The target was glutaredoxin from Rhodanobacter.

Target sequence: MPQPLHMHIVVYSSMYCPACRRVSTELIDLCRQFDADTEVRDVLEHLEQAARLGIARPPAVVIDGRLFGQGNAVLGKLRRKEFA

Starting nanobody, numbered sequentially along the chain: EVQLVESGGGLVKPGGSLRLSCAASGRTLSRMVMAWFRQAPGKEREFVSAINVDGSTFYADSVKGRFTISRDNAKNSLYLQMNSLRAEDTAVYYCAALPLADDSSGFPFTVYWGQGTLVTVSS

A model of the two together, with the target as the first chain:
């Protein structure tokens, strides 16, 4: 009996870096392929939460409240992720 | 290596205005993102406004239309014009500087902070 995978993915981005915004756009598109509930946040608007999550290098991906990856390598890491 | 000193805080009645200033020393601001944050008692520090190197500006929804950020690179200074002040604007306001990131690894999230200036909005 297949059920949809319900995940909450938060992409932390930076409004100050156009290159980071382009990578964030690709991240959001990829997250949609996982049929996940996706939210985008800017790190400065969520500074304290980003610090608690250990975010130091946007863009960052948080899956179900846990930091999955950050920085320029996060897109490749997400592409390789398998969802159970 | 960057020192930030805020000034201009004080007591003001609702509907009033204040202009905050932030003077920087040690390094020039021309290659930094500059921002204002605030922290009310018992709350987390929250984003207020930012100005990018290219002069583009950003505001938290709660202050849009009432606050204006600007900078003067010749004076190495950042400003926040606060109009139509409300009681909920009461907070310590912090100037912040964010150096540009290294291209190879993403944007390092390093923030240099000032000591803060108190704004009290009360009848």

All structures and outcomes here were computed, and none was confirmed by experiment.

## Variant 1

In simulations of the complex, the Ser105Thr/Phe109Arg variant was predicted to bind far less favorably than the starting design. In the binder's CDR3, Ser105 had hydrogen-bonded to target Arg57, while Phe109 had rested against target Val43, Leu44, Leu47 and Ala56. No reliable binding arrangement emerged, plausibly because a charged arginine suited that hydrophobic patch poorly.

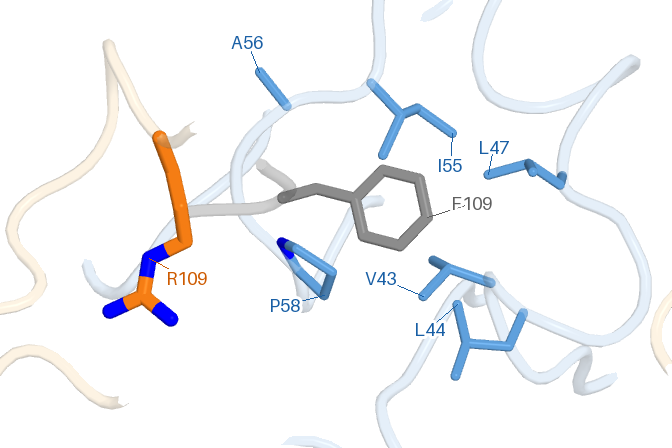
Phe109Arg overlaid on the earlier pose, with the old side chain gray, the new one orange and target residues, including Val43, Leu44 and Leu47, blue. Dashes in these pictures mark polar contacts in a single prediction; some don't hold up in repeat predictions, and the text doesn't count them.

## Variant 2

Phe107His/Phe109Tyr probably left the binder holding the target less tightly, according to the model. These CDR3 positions had formed backbone hydrogen bonds with target Pro58 and Ala56, respectively. The variant could not be placed with confidence, but burying more polar rings may have been costly.

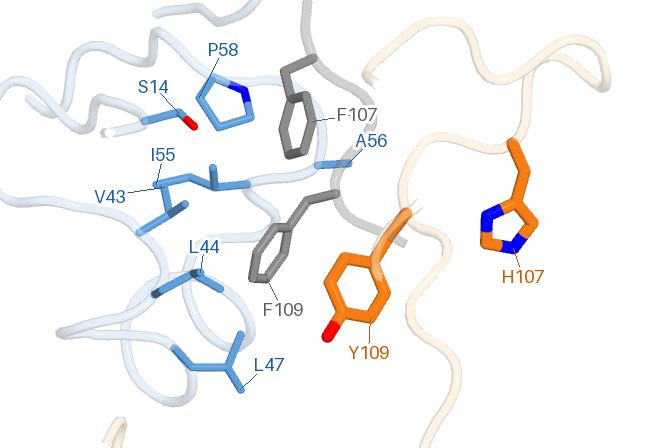
Phe107His/Phe109Tyr overlaid on the earlier pose, near target Val43, Ala56 and Pro58.

## Variant 3

Within CDR3, Phe107Met/Phe109Ser was predicted to disfavor binding strongly. Its position on the target was uncertain, though a small, polar serine would presumably have left bare the patch that Phe109 had covered. The starting design remained the current lead.

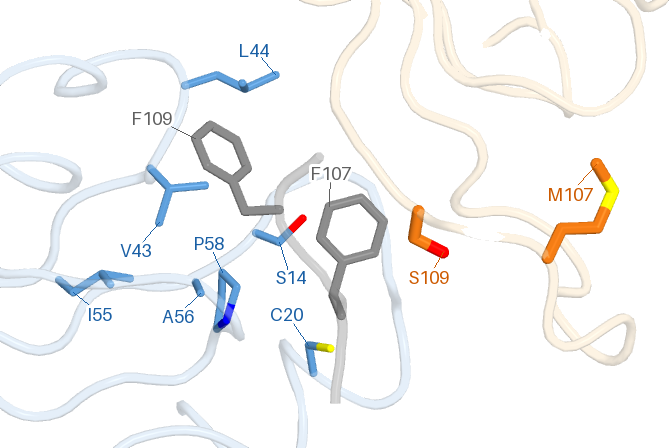
Phe107Met/Phe109Ser overlaid on the earlier pose, near target Val43, Leu44 and Pro58.

## Variant 4

Applied to the current lead, Asn52Asp/Phe58Gln/Phe107Tyr favored predicted binding. In CDR2, Asp52 stayed against target Tyr16 but lost asparagine's hydrogen bond to its backbone. Gln58 exchanged packing against target Met15 and Tyr16 for hydrogen bonds to Tyr16 and Glu45. In CDR3, Tyr107 lost the backbone bond to target Pro58, while binder Leu100 gained contact with Tyr16.

The new polar bonds may have outweighed the losses, although no substitution was tested alone. All three were carried forward.

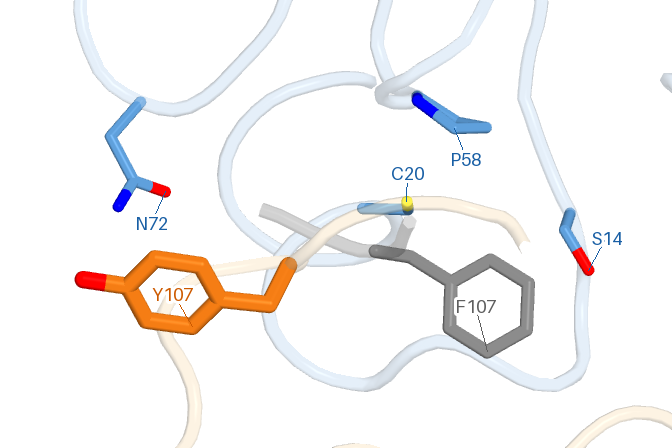
Phe107Tyr with target Ser14, Cys20, Pro58 and Asn72.

## Variant 5

On this prediction, Ala50Ile/Asp52Phe made binding weaker. Both original CDR2 residues had lain against target Tyr16. Larger replacements may have crowded its ring, though there was no dependable model of the complex to show this.

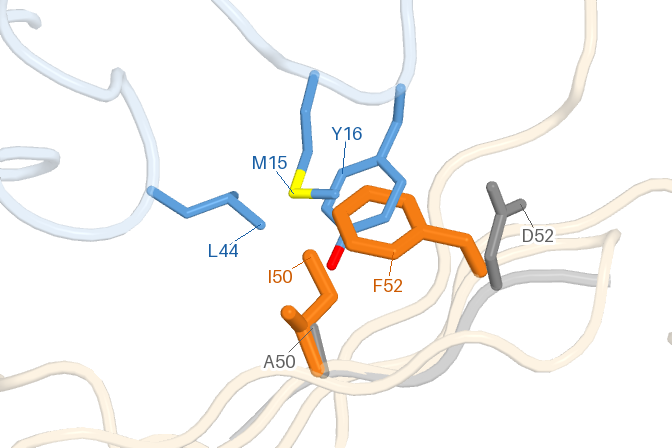
Ala50Ile/Asp52Phe overlaid on the earlier pose, near target Met15, Tyr16 and Leu44.

## Variant 6

Introducing Asp52Gly/Leu98Lys/Ser105Gly brought a steep decline in predicted binding. The replaced residues had contacted target Tyr16, Leu44 and Asn72, respectively, and the new interface was unresolved. A charge beside hydrophobic Leu44 and looser, glycine-bearing loops were both possible causes.

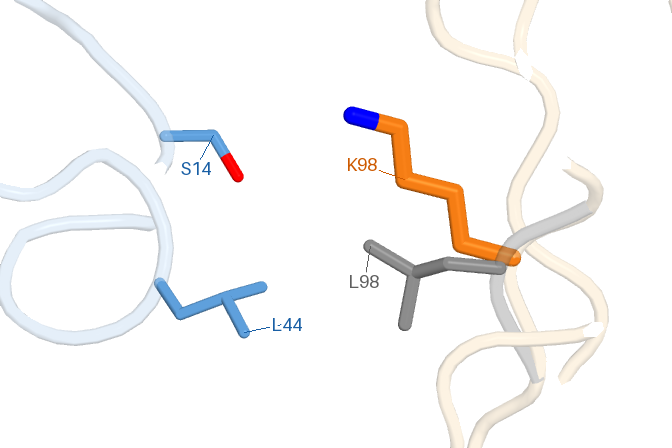
Leu98Lys overlaid on the earlier pose, near target Ser14 and Leu44.

## Variant 7

In simulations, the Leu98Gly/Phe109Ile variant was computed to bind much less favorably than the current lead. Both original side chains had leaned on target Leu44. No convincing complex formed, perhaps because removing one and swapping the other's flat ring for a branched chain left too little hydrophobic cover.

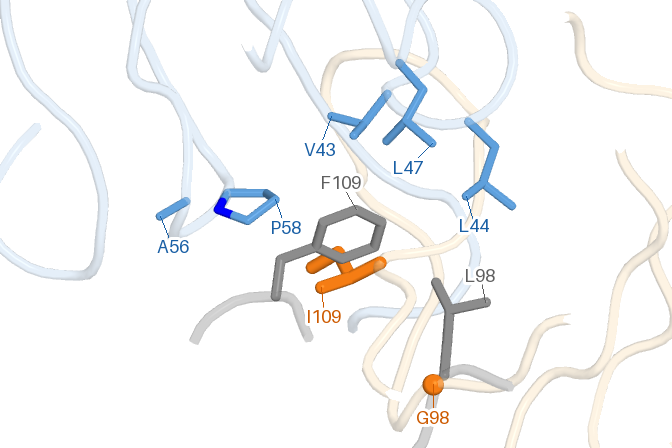
Leu98Gly/Phe109Ile overlaid on the earlier pose, near target Val43, Leu44 and Leu47.

## Variant 8

Ala50Trp/Leu98Ile/Leu100Trp was expected to leave the binder far less tightly bound. Binder Ala50 and Leu100 had both touched target Tyr16, and Leu98 had met target Leu44. The model settled on no clear arrangement, and two tryptophans may have overfilled the space around Tyr16.

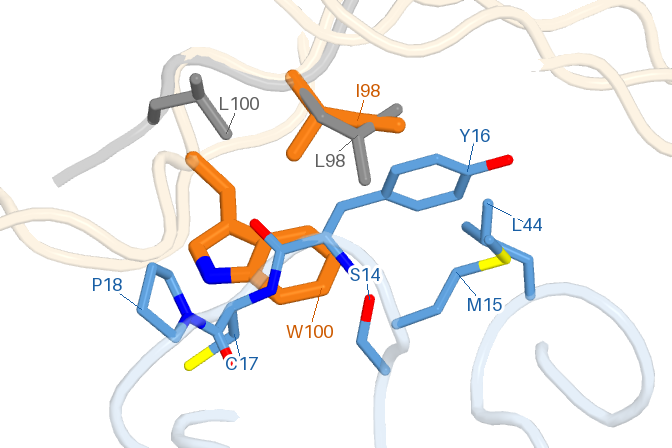
Leu98Ile/Leu100Trp overlaid on the earlier pose, near target Tyr16, Pro18 and Leu44.

## Variant 9

Within the binding loops, Val33Trp/Ser104Ile/Gly106Ile strongly disfavored modelled binding. Val33 in CDR1 had packed against target Tyr16, Ser104 had no lasting partner, and Gly106 had only grazed target Arg57 and Asn72. Added bulk could have obstructed either site, but the new contacts could not be established.

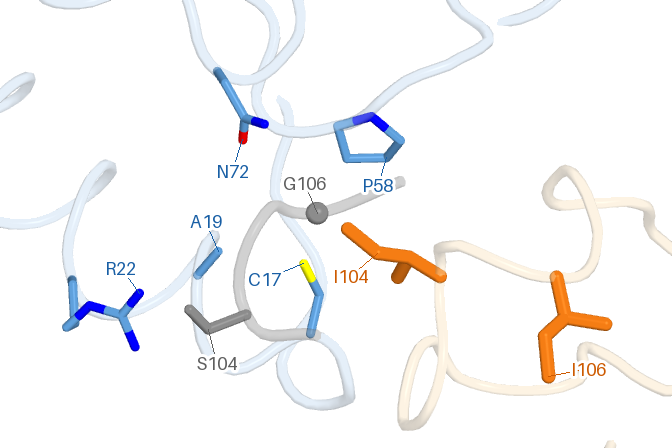
Ser104Ile/Gly106Ile overlaid on the earlier pose, near target Ala19, Pro58 and Asn72.

## Variant 10

Applied to the current lead, Ser104Gly/Pro108Met favored computed binding. Met108 packed against target Arg57, which proline had only brushed, and the Gly104 backbone gained a hydrogen bond to target Asn72. Nearby, binder Asp103 formed a salt bridge with Arg57, Ser105 bonded backbone to backbone with Asn72, and Tyr107 reached target Pro18, although Leu98 lost contact with target Leu44.

A more flexible CDR3 may have fitted this surface better. Both substitutions were kept.

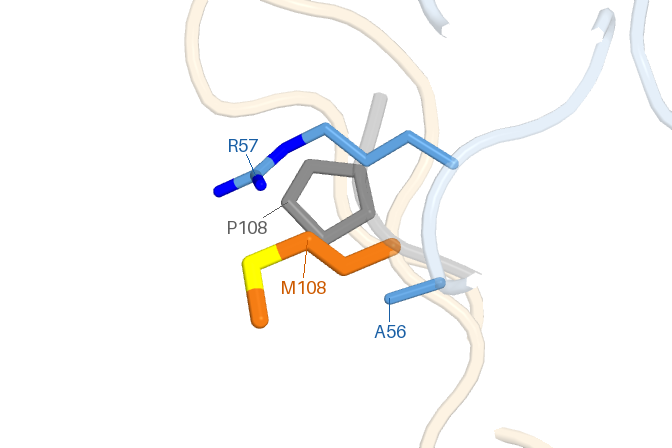
Pro108Met with target Ala56 and Arg57.

## Variant 11

On this prediction, Asp103Val/Ser105Gln weakened binding. Val103 lay against target Tyr16 in place of the salt bridge to Arg57, and Gln105 lost the backbone bond to target Asn72. The binder shifted, also shedding the contacts of its Gly104, Tyr107 and Met108, which suggested that these loop interactions depended on one another.

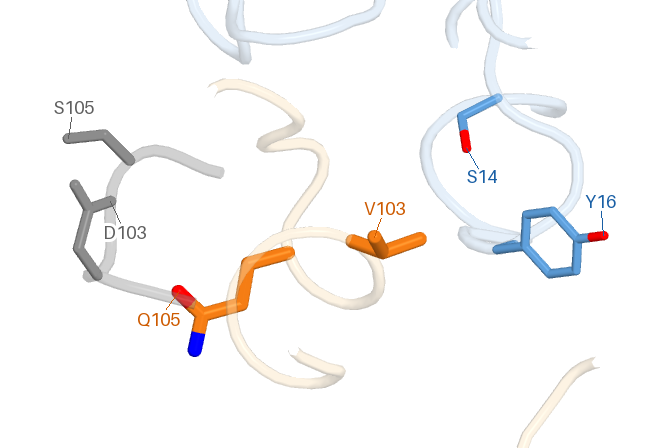
Asp103Val/Ser105Gln with target Ser14 and Tyr16, the earlier binder overlaid on the new pose.

## Variant 12

Introducing Ser105Gly/Phe109Met produced no appreciable shift in predicted binding. Met109 kept target Val43 and the backbone bond to Ala56, packing against Leu47 and Ala56 instead of Leu44 and Pro58. Binder Leu98 regained target Leu44, while the loop lost its hold on target Asn72 and Pro18. Methionine appeared a passable hydrophobic substitute for phenylalanine, but the current lead stood.

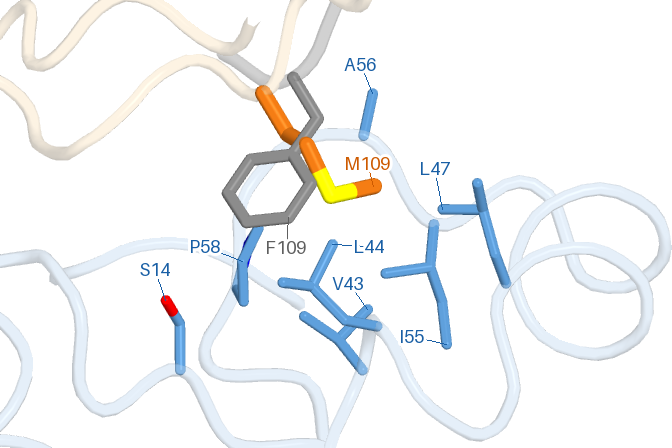
Phe109Met with target Val43, Leu44, Leu47 and Ala56.

## Variant 13

In simulations, the Leu100Ile/Phe109Trp variant was predicted to bind more favorably than the current lead. Trp109 preserved phenylalanine's contacts and extended to target Ser14 and Cys17. Ile100 largely withdrew from target Tyr16, which gained hydrogen bonds with the backbones of binder Ala50, Ser56 and Gln58.

The broader ring may have filled the site better, and Tyr16 may have settled more snugly into CDR2. The pair was carried forward.

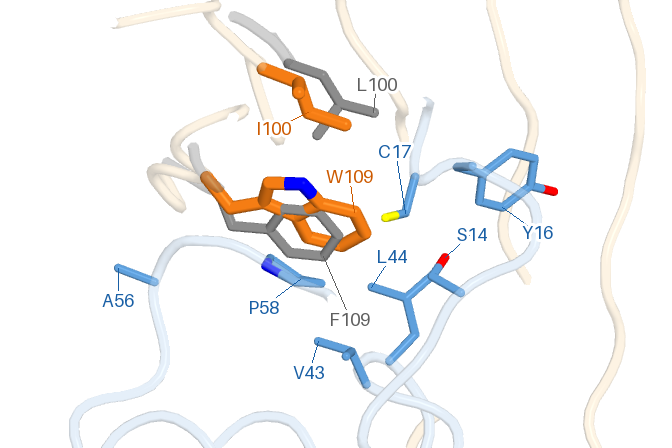
Leu100Ile/Phe109Trp with target Ser14, Tyr16, Cys17 and Val43.

## Variant 14

Ser105Gly/Trp109Met probably loosened binding, as modelled. Met109 retained target Val43 and Ala56 and gained Leu47, but gave up Ser14, Cys17, Leu44 and Pro58. The binder moved, and its residues 104 and 105 lost their bonds to target Asn72. Methionine seemed too slender to replace tryptophan.

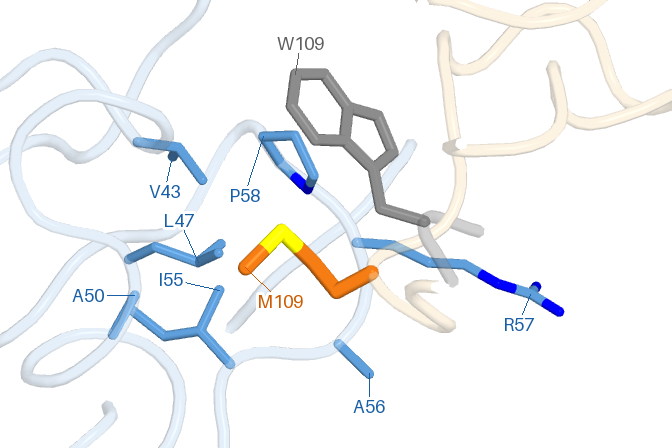
Trp109Met with target Val43, Leu47, Ala56 and Pro58.

## Variant 15

Within CDR2 and CDR3, Thr57Ala/Ser105Gly/Gly106Asp had a roughly neutral influence on predicted binding. Binder position 57 stayed peripheral. Asp106 packed against target Arg57 and bonded to the Asn72 backbone, perhaps offsetting the loss of the binder's Asp103 salt bridge and Ser105 backbone bond. These substitutions were not kept.

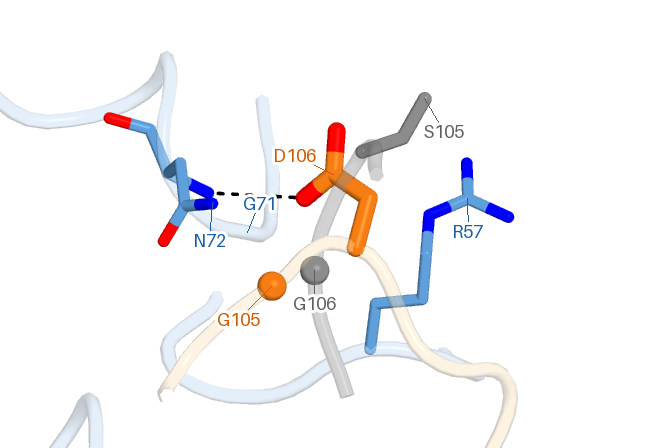
Ser105Gly/Gly106Asp with target Arg57, Gly71 and Asn72.

## Variant 16

On this prediction, Val33Tyr/Ser105Gln/Trp109Leu made binding weaker. Tyr33 added contacts with target Met15 and Leu44, and Gln105 with target Arg57. However, Leu109 no longer reached target Ser14, Cys17, Leu44 or Pro58, and binder Ala50 and Asp52 parted from target Tyr16. The losses apparently outweighed the gains.

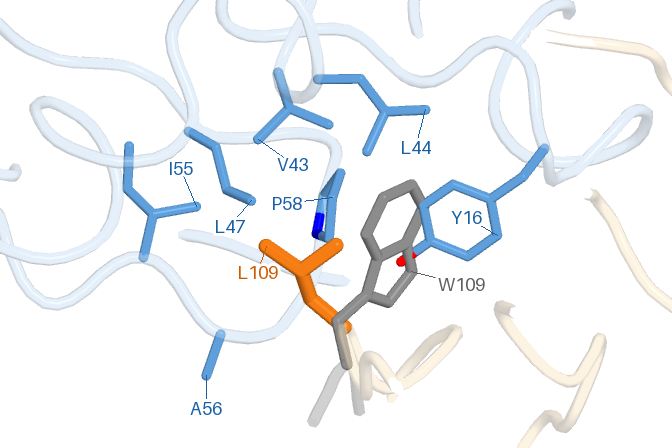
Trp109Leu with target Tyr16, Val43, Leu47 and Ala56.

## Variant 17

Introducing Ile51Phe/Thr57Asn gave a sharp decline in computed binding. Both CDR2 positions had only skimmed target Tyr16, and neither replacement held a steady contact. Yet the backbone bonds from binder Ala50, Ser56 and Gln58 to Tyr16 vanished, suggesting an indirect effect on loop shape.

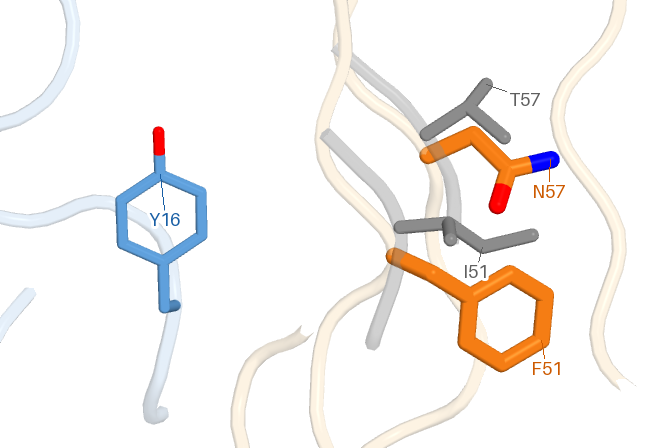
Ile51Phe/Thr57Asn with target Tyr16.

## Variant 18

Applied to the current lead, Leu98Val/Ile100Val/Gly106Tyr strongly disfavored predicted binding. The shorter valines lost touch with target Leu44 and Tyr16. Tyr106 engaged target Ser14, Val43 and Pro58, but the binder shifted and its Ala50 left Tyr16. The new ring may have competed for the surface used by Trp109.

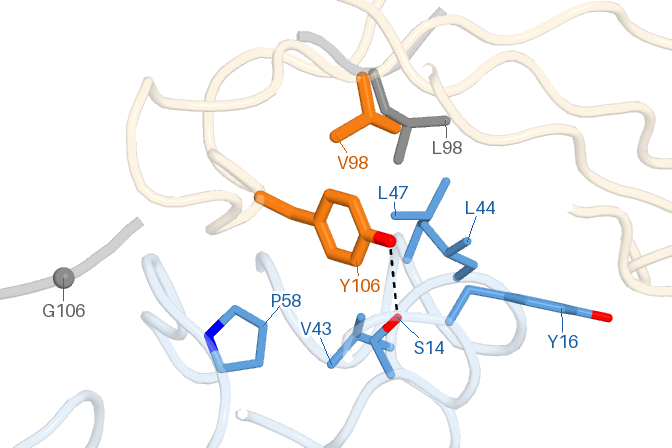
Leu98Val/Gly106Tyr with target Ser14, Val43, Leu44 and Pro58, the earlier binder overlaid on the new pose.

## Variant 19

In simulations, the Ile51Trp/Leu98Gln variant was predicted to bind far less favorably than the current lead. No trustworthy geometry resulted. Polar glutamine was probably a poor partner for target Leu44, and tryptophan may have distorted CDR2 beside target Tyr16.

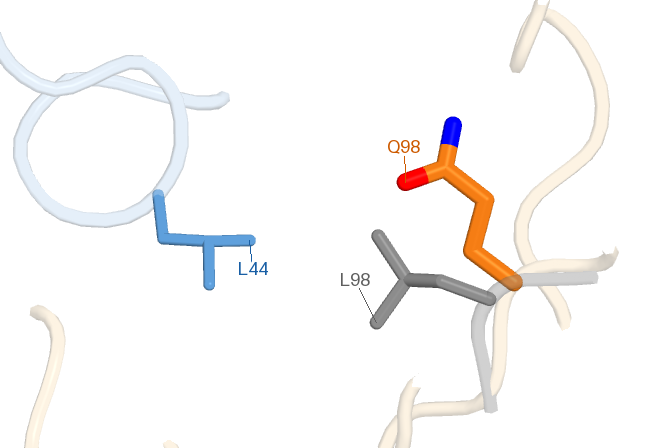
Leu98Gln overlaid on the earlier pose, near target Leu44.

## The final design

Variant 13 was the best overall and was predicted to bind far better than the start, with moderate confidence in its modelled interface. It carried Asn52Asp/Phe58Gln/Leu100Ile/Ser104Gly/Phe107Tyr/Pro108Met/Phe109Trp.

Final sequence: EVQLVESGGGLVKPGGSLRLSCAASGRTLSRMVMAWFRQAPGKEREFVSAIDVDGSTQYADSVKGRFTISRDNAKNSLYLQMNSLRAEDTAVYYCAALPIADDGSGYMWTVYWGQGTLVTVSS

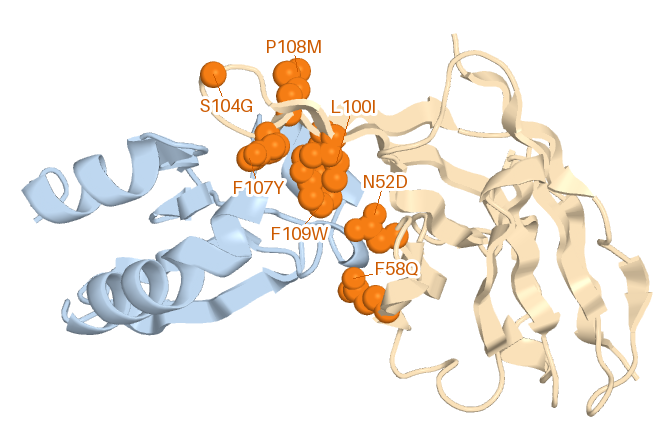
The final complex, with the target pale blue, the binder pale orange and the substituted side chains as orange spheres.

Because substitutions always came in groups, preferences at single positions remained inferences. The predictions favored a large hydrophobic side chain at binder position 109, best of all tryptophan, against target Val43, Leu44 and Pro58, with leucine at 98 alongside. The binder's framework residues Phe37, Phe47 and Trp113 extended the cover over target Leu44 and Leu47, while its Glu44 and Arg45 paired with target Arg52 and Glu48.

Around target Tyr16, the predictions favored compact binder residues at 33, 50 and 52, glutamine at 58, and a CDR2 backbone placed to form hydrogen bonds. Near target Arg57 and Asn72, they favored an acidic residue at 103, glycine at 104 and methionine at 108. They disfavored variants with polar or charged residues at 98 or 109, a shortened side chain at 98, or added bulk at 33 and 50 to 52, and those with a large hydrophobic or aromatic group at 106.